An exposed β-strand flanked by a helix poses a mixed chemical problem: a binder must satisfy backbone hydrogen-bonding groups while accommodating nonpolar and charged side chains that lie close together. Such a site on a bacterial MaoC-like domain-containing protein was the target of a 90-residue minibinder.

The target sequence was: MTINYSELTIGDKSPIWKRKTSFMEWNRFAAANDEFYLVHMDDQVAIKAENSEGAFGMGHMRFSYLHNAIRDWLGDEIEVKELLCRYTAINQKDDELSAELIVTEKFVNTDNENMLKLSVDVYRQDRISTTPGTALIKFPN

The starting binder was: GTYVYDPETNRLRPVVGARDLSPEQRALAEAAALELIARLGPEDDVEVVRFEKVNRPDADGKRRPYVMIIILTKDGNDIIAFRMLGEPEN

The two are predicted to dock like this:
């Protein structure tokens, strides 16, 4: 599915992008990315170390969700020049995470390339912002 | 690679050398990190910067040298940037 650059305007929002995650998804991500920390795998370690309600999800997993949401919306032909975010809150076991993207800028740069800037975030089901950031996208041609 | 940020000199001092980055890619990554730090403002109080090279083929099949820039602040918030560092390699 491909979105044409001409069809995008400031204020456009991405389609619904949601994932519910728990230990299975976190362990799969850890194995693929060599990110094995006990606070993501063991409730008692997380409670003692981080004063949390239990094991919590990986920030890099939410970062990957943002990249996947961008690709699902804008297609594989775009180039992500920058994806910048902050890990401002944690997500717990069984949280439903929503990646939400909004067009904030649309411009042609000095190299005559079609550019798009997004405001991005991953929200928990209780609407807490966990991963606020921006993305800078180049469209082909 | 792991670097300590010195706000008085605005420089990154290596603690652990960057794996998988060429000297040219390291220079680009350091410049990108310093640019990001300048955009963050003084309240973020940056302490450490880590680089992780990420190679992914783009739609044209070429591998581009992406870096994940991980900025650690004194208040414990992580700031993550994914940046393209240069021309495709393969």
């Amino acid at each position: 599915m491909t979105i044409n650059y001409s069809e995008l305007t400031i204020g456009d929002k991405s389609p619904i992008w949601k994932r519910k995650t728990s230990f299975m998804e976190w362990n799969r991500f850890a194995a693929a990315n060599d990110e094995f920390y006990l606070v993501h795998m063991d409730d008692q370690v997380a409670i003692k170390a981080e004063n949390s309600e239990g094991a919590f999800g990986m920030g890099h997993m939410r970062f990957s969700y943002l990249h996947n949401a961008i690709r699902d919306w804008l297609g594989d032909e775009i180039e992500v020049k920058e994806l910048l975010c902050r890990y401002t809150a944690i997500n717990q076991k069984d949280d439903e995470l929503s990646a939400e993207l909004i067009v904030t800028e649309k411009f042609v740069n000095t190299d005559n390339e079609n550019m798009l800037k997004l405001s991005v975030d991953v929200y928990r089901q209780d609407r807490i912002s966990t991963t606020p950031g921006t993305a800078l996208i180049k469209f082909p041609n | 690679g792991t670097y300590v940020y010195d706000p008085e000199t605005n420089r990154l001092r290596p603690v652990v050398g960057a794996r998988d980055l060429s000297p040219e890619q390291r220079a680009l990554a350091e410049a990108a990190a310093l640019e990001l730090i300048a955009r963050l403002g003084p309240e973020d109080d940056v302490e450490v910067v880590r680089f992780e090279k990420v190679n992914r083929p783009d739609a044209d099949g070429k591998r581009r040298p992406y870096v994940m820039i991980i900025i650690l602040t004194k208040d414990g918030n992580d700031i993550i940037a994914f940046r393209m560092l240069g021309e495709p390699e393969n």

Every statement about binding rests on prediction, with structures and outcomes alike computed rather than measured. In the starting model, the binder's fifth strand paired with the target strand, binder Ile80 and Phe82 forming backbone hydrogen bonds with target Cys85 and Leu83. Each round was built on, and compared with, the best design so far.

Round 1 introduced R39E into the binder's first helix, and the predicted consequence for complex formation was a loss. Arg39 had formed a salt bridge with target Glu82, whereas the variant could not be placed reliably on the target. The charge reversal probably turned attraction into repulsion, and arginine was retained.

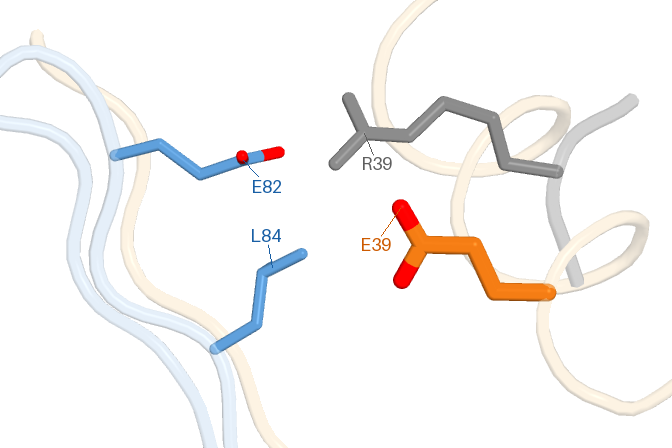
R39E near target Glu82 and Leu84, with the old side chain gray, the new one orange and target residues blue. In every panel, a dashed line is a polar contact in that particular model; only those that persist from model to model count as bonds in the text.

In round 2, I80V was predicted to help binding. Valine preserved the backbone bond to target Cys85 and the packing against target Phe63 and Tyr87, and also met target His60. The smaller β-branched side chain may have settled more easily among these rings. It was carried forward.

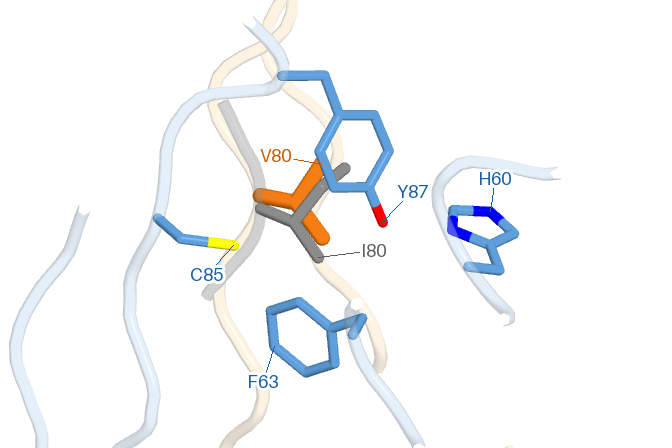
I80V among target His60, Phe63, Cys85 and Tyr87.

With I79T, in round 3, the binder's hold was expected to loosen. Ile79, on the fifth strand, had rested against target Arg86, but threonine only grazed target Leu84, Cys85 and Arg86. The loss of nonpolar surface apparently outweighed new contacts from binder Arg56 and Asn77, and isoleucine stayed.

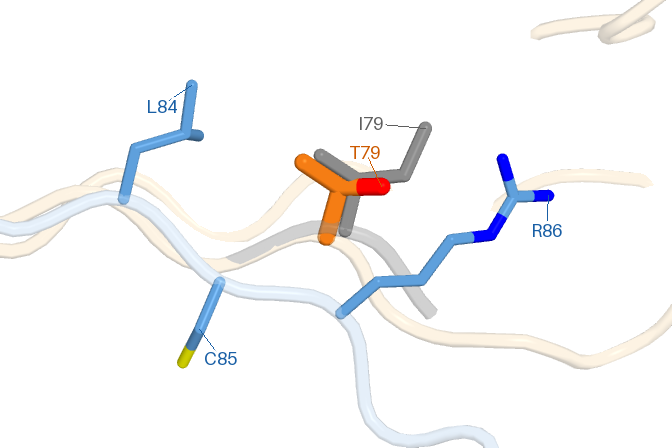
I79T beside target Leu84, Cys85 and Arg86.

M84P, in round 4, seemed from the prediction to help binding greatly. Methionine had merely brushed target Glu79, while proline lay against target Lys81 in a shifted pose that let binder Tyr66 hydrogen-bond to target Glu79. Proline's restricted backbone may have steadied this end of the fifth strand. The substitution joined I80V in the best design so far.

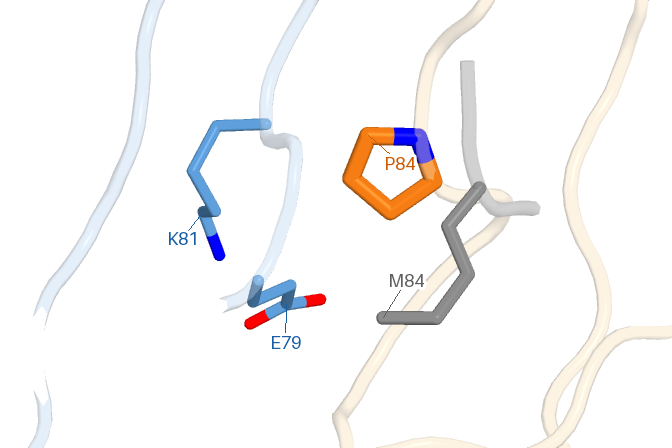
M84P beside target Glu79 and Lys81.

Round 5 brought R83L, a large downgrade to modelled binding. Leucine still touched target Glu82 from the fifth strand but could not reproduce arginine's salt bridge, suggesting that the charge mattered. Binder Tyr66 and Phe82 also lost their contacts with target Glu79 and Val80, respectively. The variant was discarded.

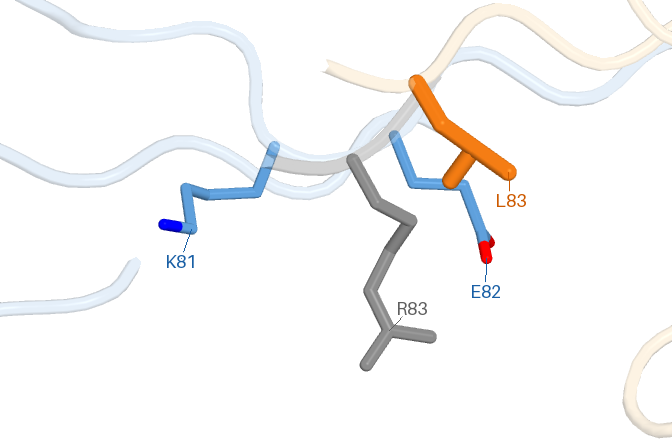
R83L beside target Lys81 and Glu82.

What Y66Q/I79V/A81L did in round 6 was weaken predicted binding sharply. On the fourth strand, Gln66 gave up the hydrogen bond to target Glu79. Binder Val79 still met target Arg86, and Leu81 touched target Glu82 as well as alanine's partner, Leu84. The binder moved, losing packing at its Phe82 and Arg83. No single substitution could be blamed, and none was kept.

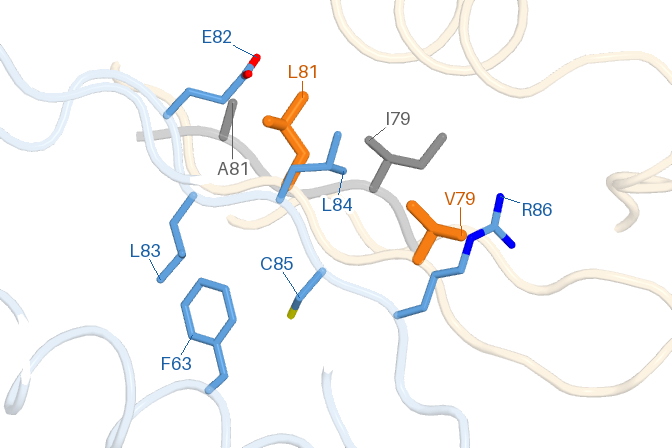
A81L and I79V with target Phe63 and the stretch from Glu82 to Arg86.

Round 7 restored isoleucine through V80I, and the computed consequence was a large loss of binding. The residue kept valine's partners, target Phe63, Cys85 and Tyr87, but binder Tyr66, Ala81 and Phe82 each lost contact elsewhere, although Met68 gained target His60. The extra carbon may have disturbed the seating of the strand. Valine remained.

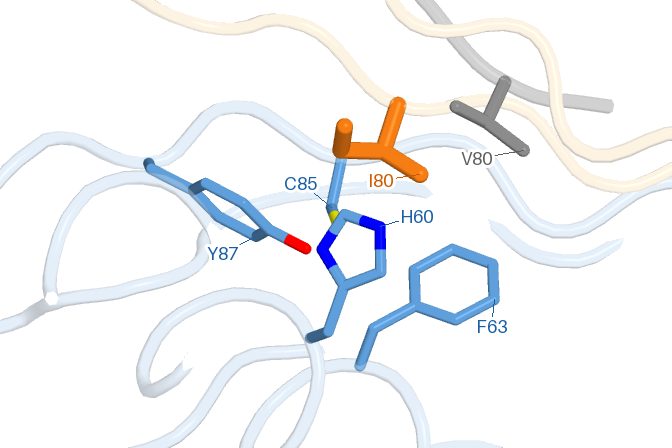
V80I among target His60, Phe63, Cys85 and Tyr87.

In round 8, I79M was predicted to hinder binding severely. Methionine reached target Leu84 in addition to Arg86, but binder Ala81 came away from that leucine and binder Asp78 stopped packing against target Tyr87. The longer chain plausibly competed with its neighbour for the same surface, and it was not adopted.

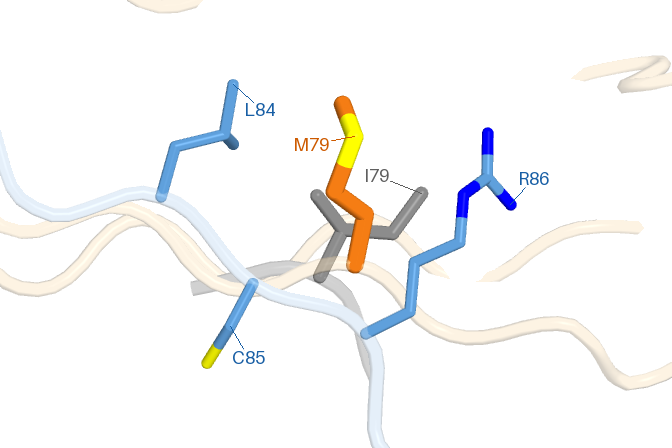
I79M beside target Leu84, Cys85 and Arg86.

With L36F/R64H/V80L, in round 9, the binder's grip was expected to loosen greatly. Previously, helical Leu36 had touched target Leu84, Arg64 on the fourth strand had paired with target Glu79, and Val80 had sat against target Phe63 and Tyr87. No dependable complex emerged, so added bulk and lost charge could not be separated as causes. The set was dropped.

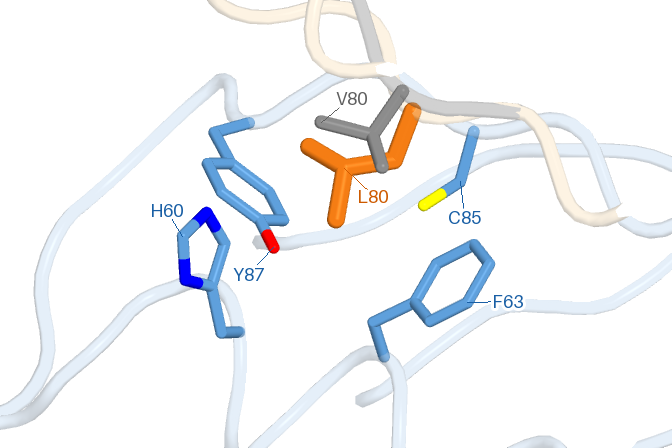
V80L among target His60, Phe63, Cys85 and Tyr87.

P84E, in round 10, appeared to hurt modelled binding. Glutamate replaced proline's packing against target Lys81 with a salt bridge, but also approached the negative charge of target Glu79. The pose changed, and binder Phe82 left target His67 and Val80. Repulsion or a freer backbone may have outweighed the new ion pair, and proline was kept.

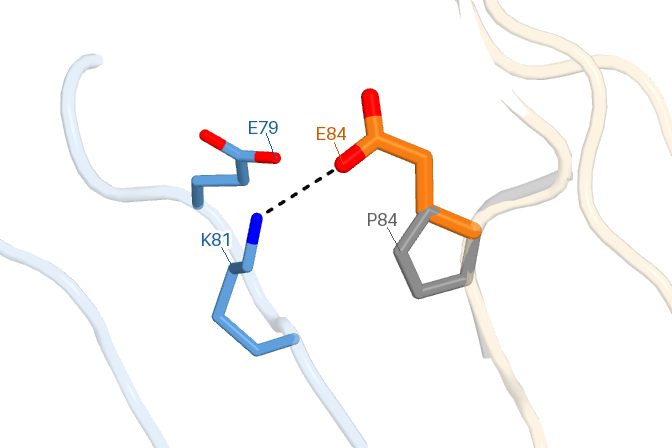
P84E near target Glu79 and Lys81, with the old binder superimposed on the new pose.

Round 11, A81W, amounted to a downgrade in predicted binding. Tryptophan retained alanine's contact with target Leu84 and both touched and hydrogen-bonded to target Glu82. Despite some new packing elsewhere, the repositioned binder lost the salt bridges from Arg39 and Arg83 to that glutamate. The bulky ring seemingly displaced better partners, so alanine stayed.

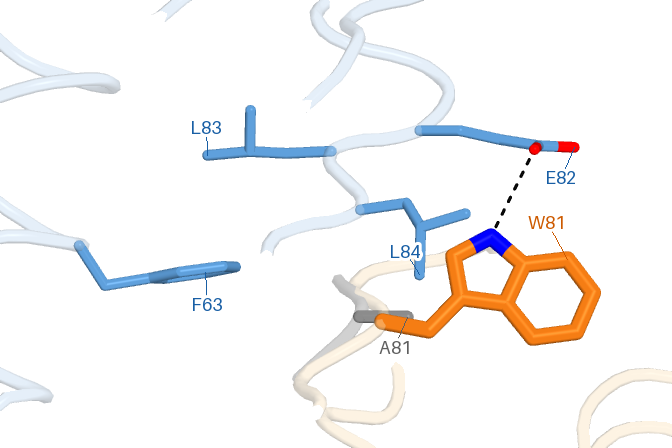
A81W with target Phe63, Glu82, Leu83 and Leu84.

The effect of E52F/N77G/R83E in round 12 was to weaken computed binding drastically. Binder Glu52 and Asn77 had only skimmed target His60 and Tyr87, whereas Arg83 had been salt-bridged to target Glu82. The variant had no trustworthy placement and was rejected. Charge reversal was a plausible cause, though it was not tested alone.

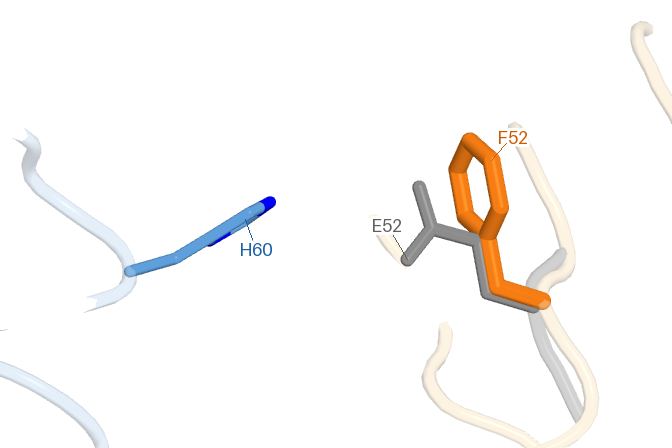
E52F near target His60, with the variant superimposed on the earlier design's pose.

Round 13 tested R83W, with a heavy predicted loss in complex formation. Tryptophan lay against target Glu82 without a salt bridge, and binder Tyr66 lost its hydrogen bond while Met68 gained target His60. As with leucine, packing apparently could not replace the positive charge, and arginine was retained.

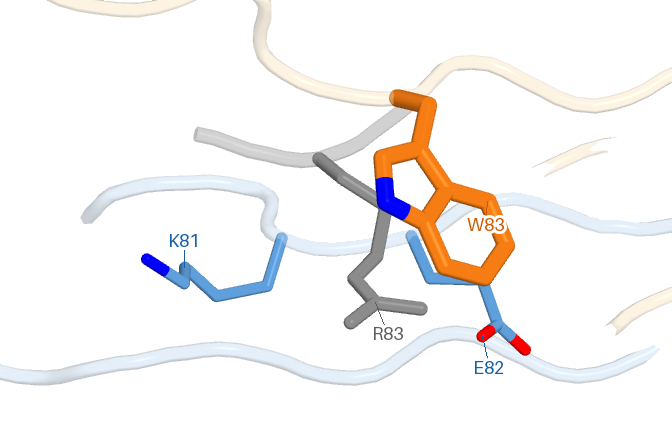
R83W beside target Lys81 and Glu82.

In round 14, E52H/A59Y/F82H hindered modelled binding. On the third strand, His52 lost a marginal contact with target His60, and Tyr59 met target Arg71 where alanine had met Glu77. Binder His82 kept the backbone bond and the packing against target Phe63 and His67, adding a hydrogen bond to the latter but losing target Val80. The pose moved and binder Tyr66 lost its hydrogen bond. The individual effects were unresolved, and the variant was set aside.

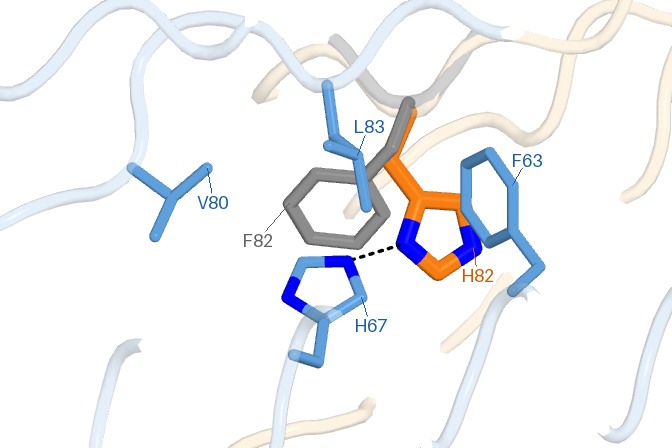
F82H with target Phe63, His67, Val80 and Leu83.

With M68L/I79D/V80I, in round 15, the hold on the target was expected to slacken markedly. Binder Met68 and Val80 had both contacted target Phe63, and Ile79 had contacted target Arg86, but no reliable arrangement was found for their replacements. V80I had already been unfavourable alone, leaving the others' contributions uncertain. None was carried forward.

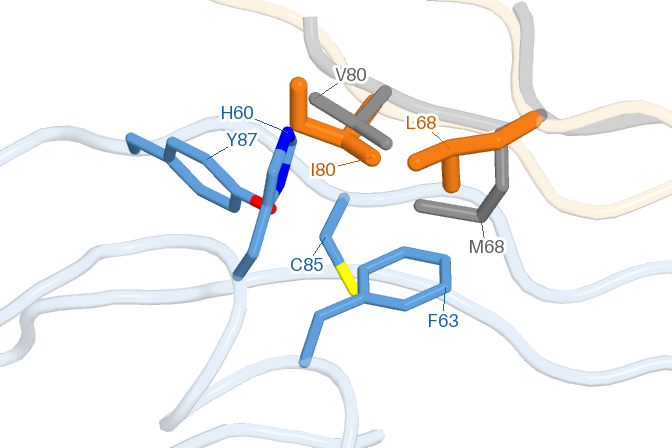
V80I and M68L near target His60, Phe63, Cys85 and Tyr87, with the variant superimposed on the earlier design's pose.

I79L, in round 16, seemed to hurt predicted binding badly. Like methionine, leucine added target Leu84 to the contact with Arg86, while binder Ala81 and Asp78 lost their packing. The binder also shifted, and its Tyr66 parted from target Glu79. Since leucine and isoleucine are isomers, shape was implicated, perhaps the β-branching that suits a strand. Isoleucine stayed.

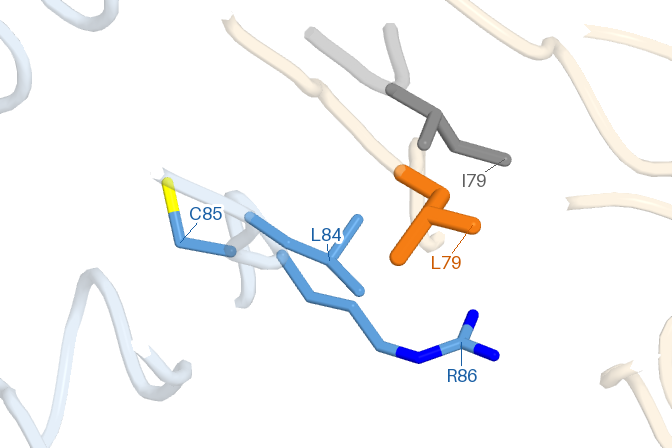
I79L beside target Leu84, Cys85 and Arg86.

Round 17, P42V/N55T/F82S, was an upgrade to computed binding. Binder positions 42, in a loop, and 55, in the third strand, had no lasting target contact before or after. Ser82 kept the backbone bond to target Leu83 and contact with Phe63, trading packing against target His67 and Val80 for a hydrogen bond to His67. In the altered pose, binder Leu40 reached target Leu84 and binder Arg56 reached target His67. However, binder Asp44, Ala59 and Tyr66 lost contacts, and binder Glu35 neared the like-charged target Glu82. The small hydroxyl side chain may have permitted a better fit, but its effect was not isolated. All three substitutions were kept.

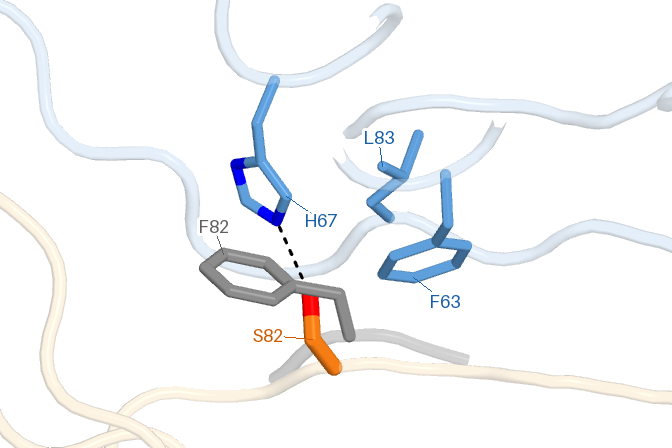
F82S near target Phe63, His67 and Leu83, with the old binder superimposed on the new pose.

In round 18, T55D left predicted binding about as it was. Neither threonine nor aspartate engaged the target consistently, which probably explained the tolerance of a new charge. Threonine was retained.

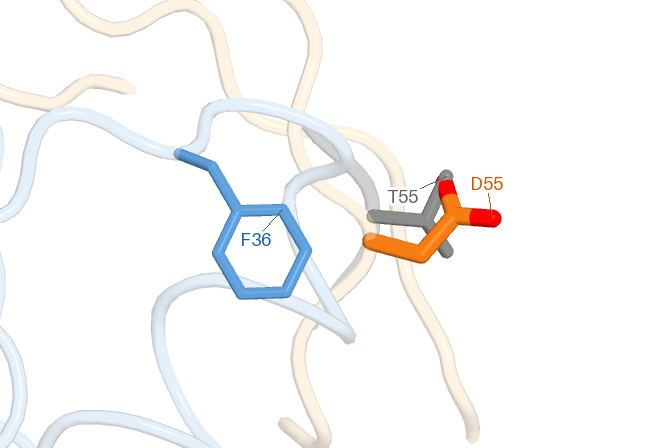
T55D shown with target Phe36.

The best design overall came from round 17. It carried P42V/N55T/I80V/F82S/M84P, had a confidently modelled interface and was predicted to bind far better than the start.

Its sequence was: GTYVYDPETNRLRPVVGARDLSPEQRALAEAAALELIARLGVEDDVEVVRFEKVTRPDADGKRRPYVMIIILTKDGNDIVASRPLGEPEN

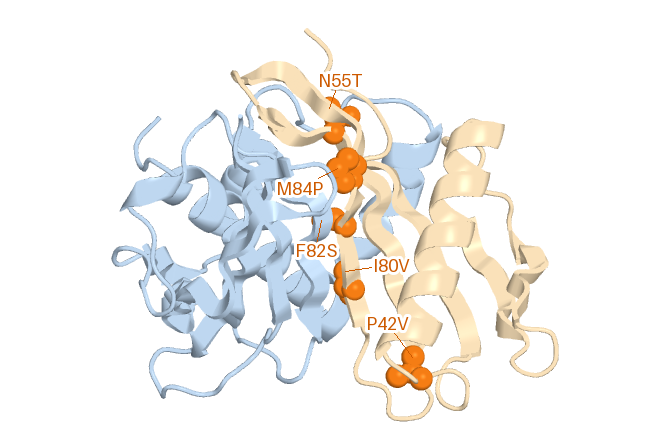
The final complex, with the target pale blue, the binder pale orange and side chains that differ from the start as orange spheres.

Taken together, the predictions favoured a binder whose positions 78, 80 and 82 paired through the backbone with target Tyr87, Cys85 and Leu83. Along this segment they preferred nonpolar, β-branched Ile79 against target Arg86, compact Val80 against target Phe63 and Tyr87, small Ala81 against target Leu84, and Pro84 against target Lys81. Positive side chains at binder positions 39 and 83 suited target Glu82, and serine at binder position 82 was compatible with target His67, at least alongside its accompanying substitutions. The predictions disfavoured removing or reversing those positive charges, enlarging binder residues 80 or 81, reshaping Ile79 or making it polar, and placing an acid at binder position 84, even where the substitution added a contact of its own.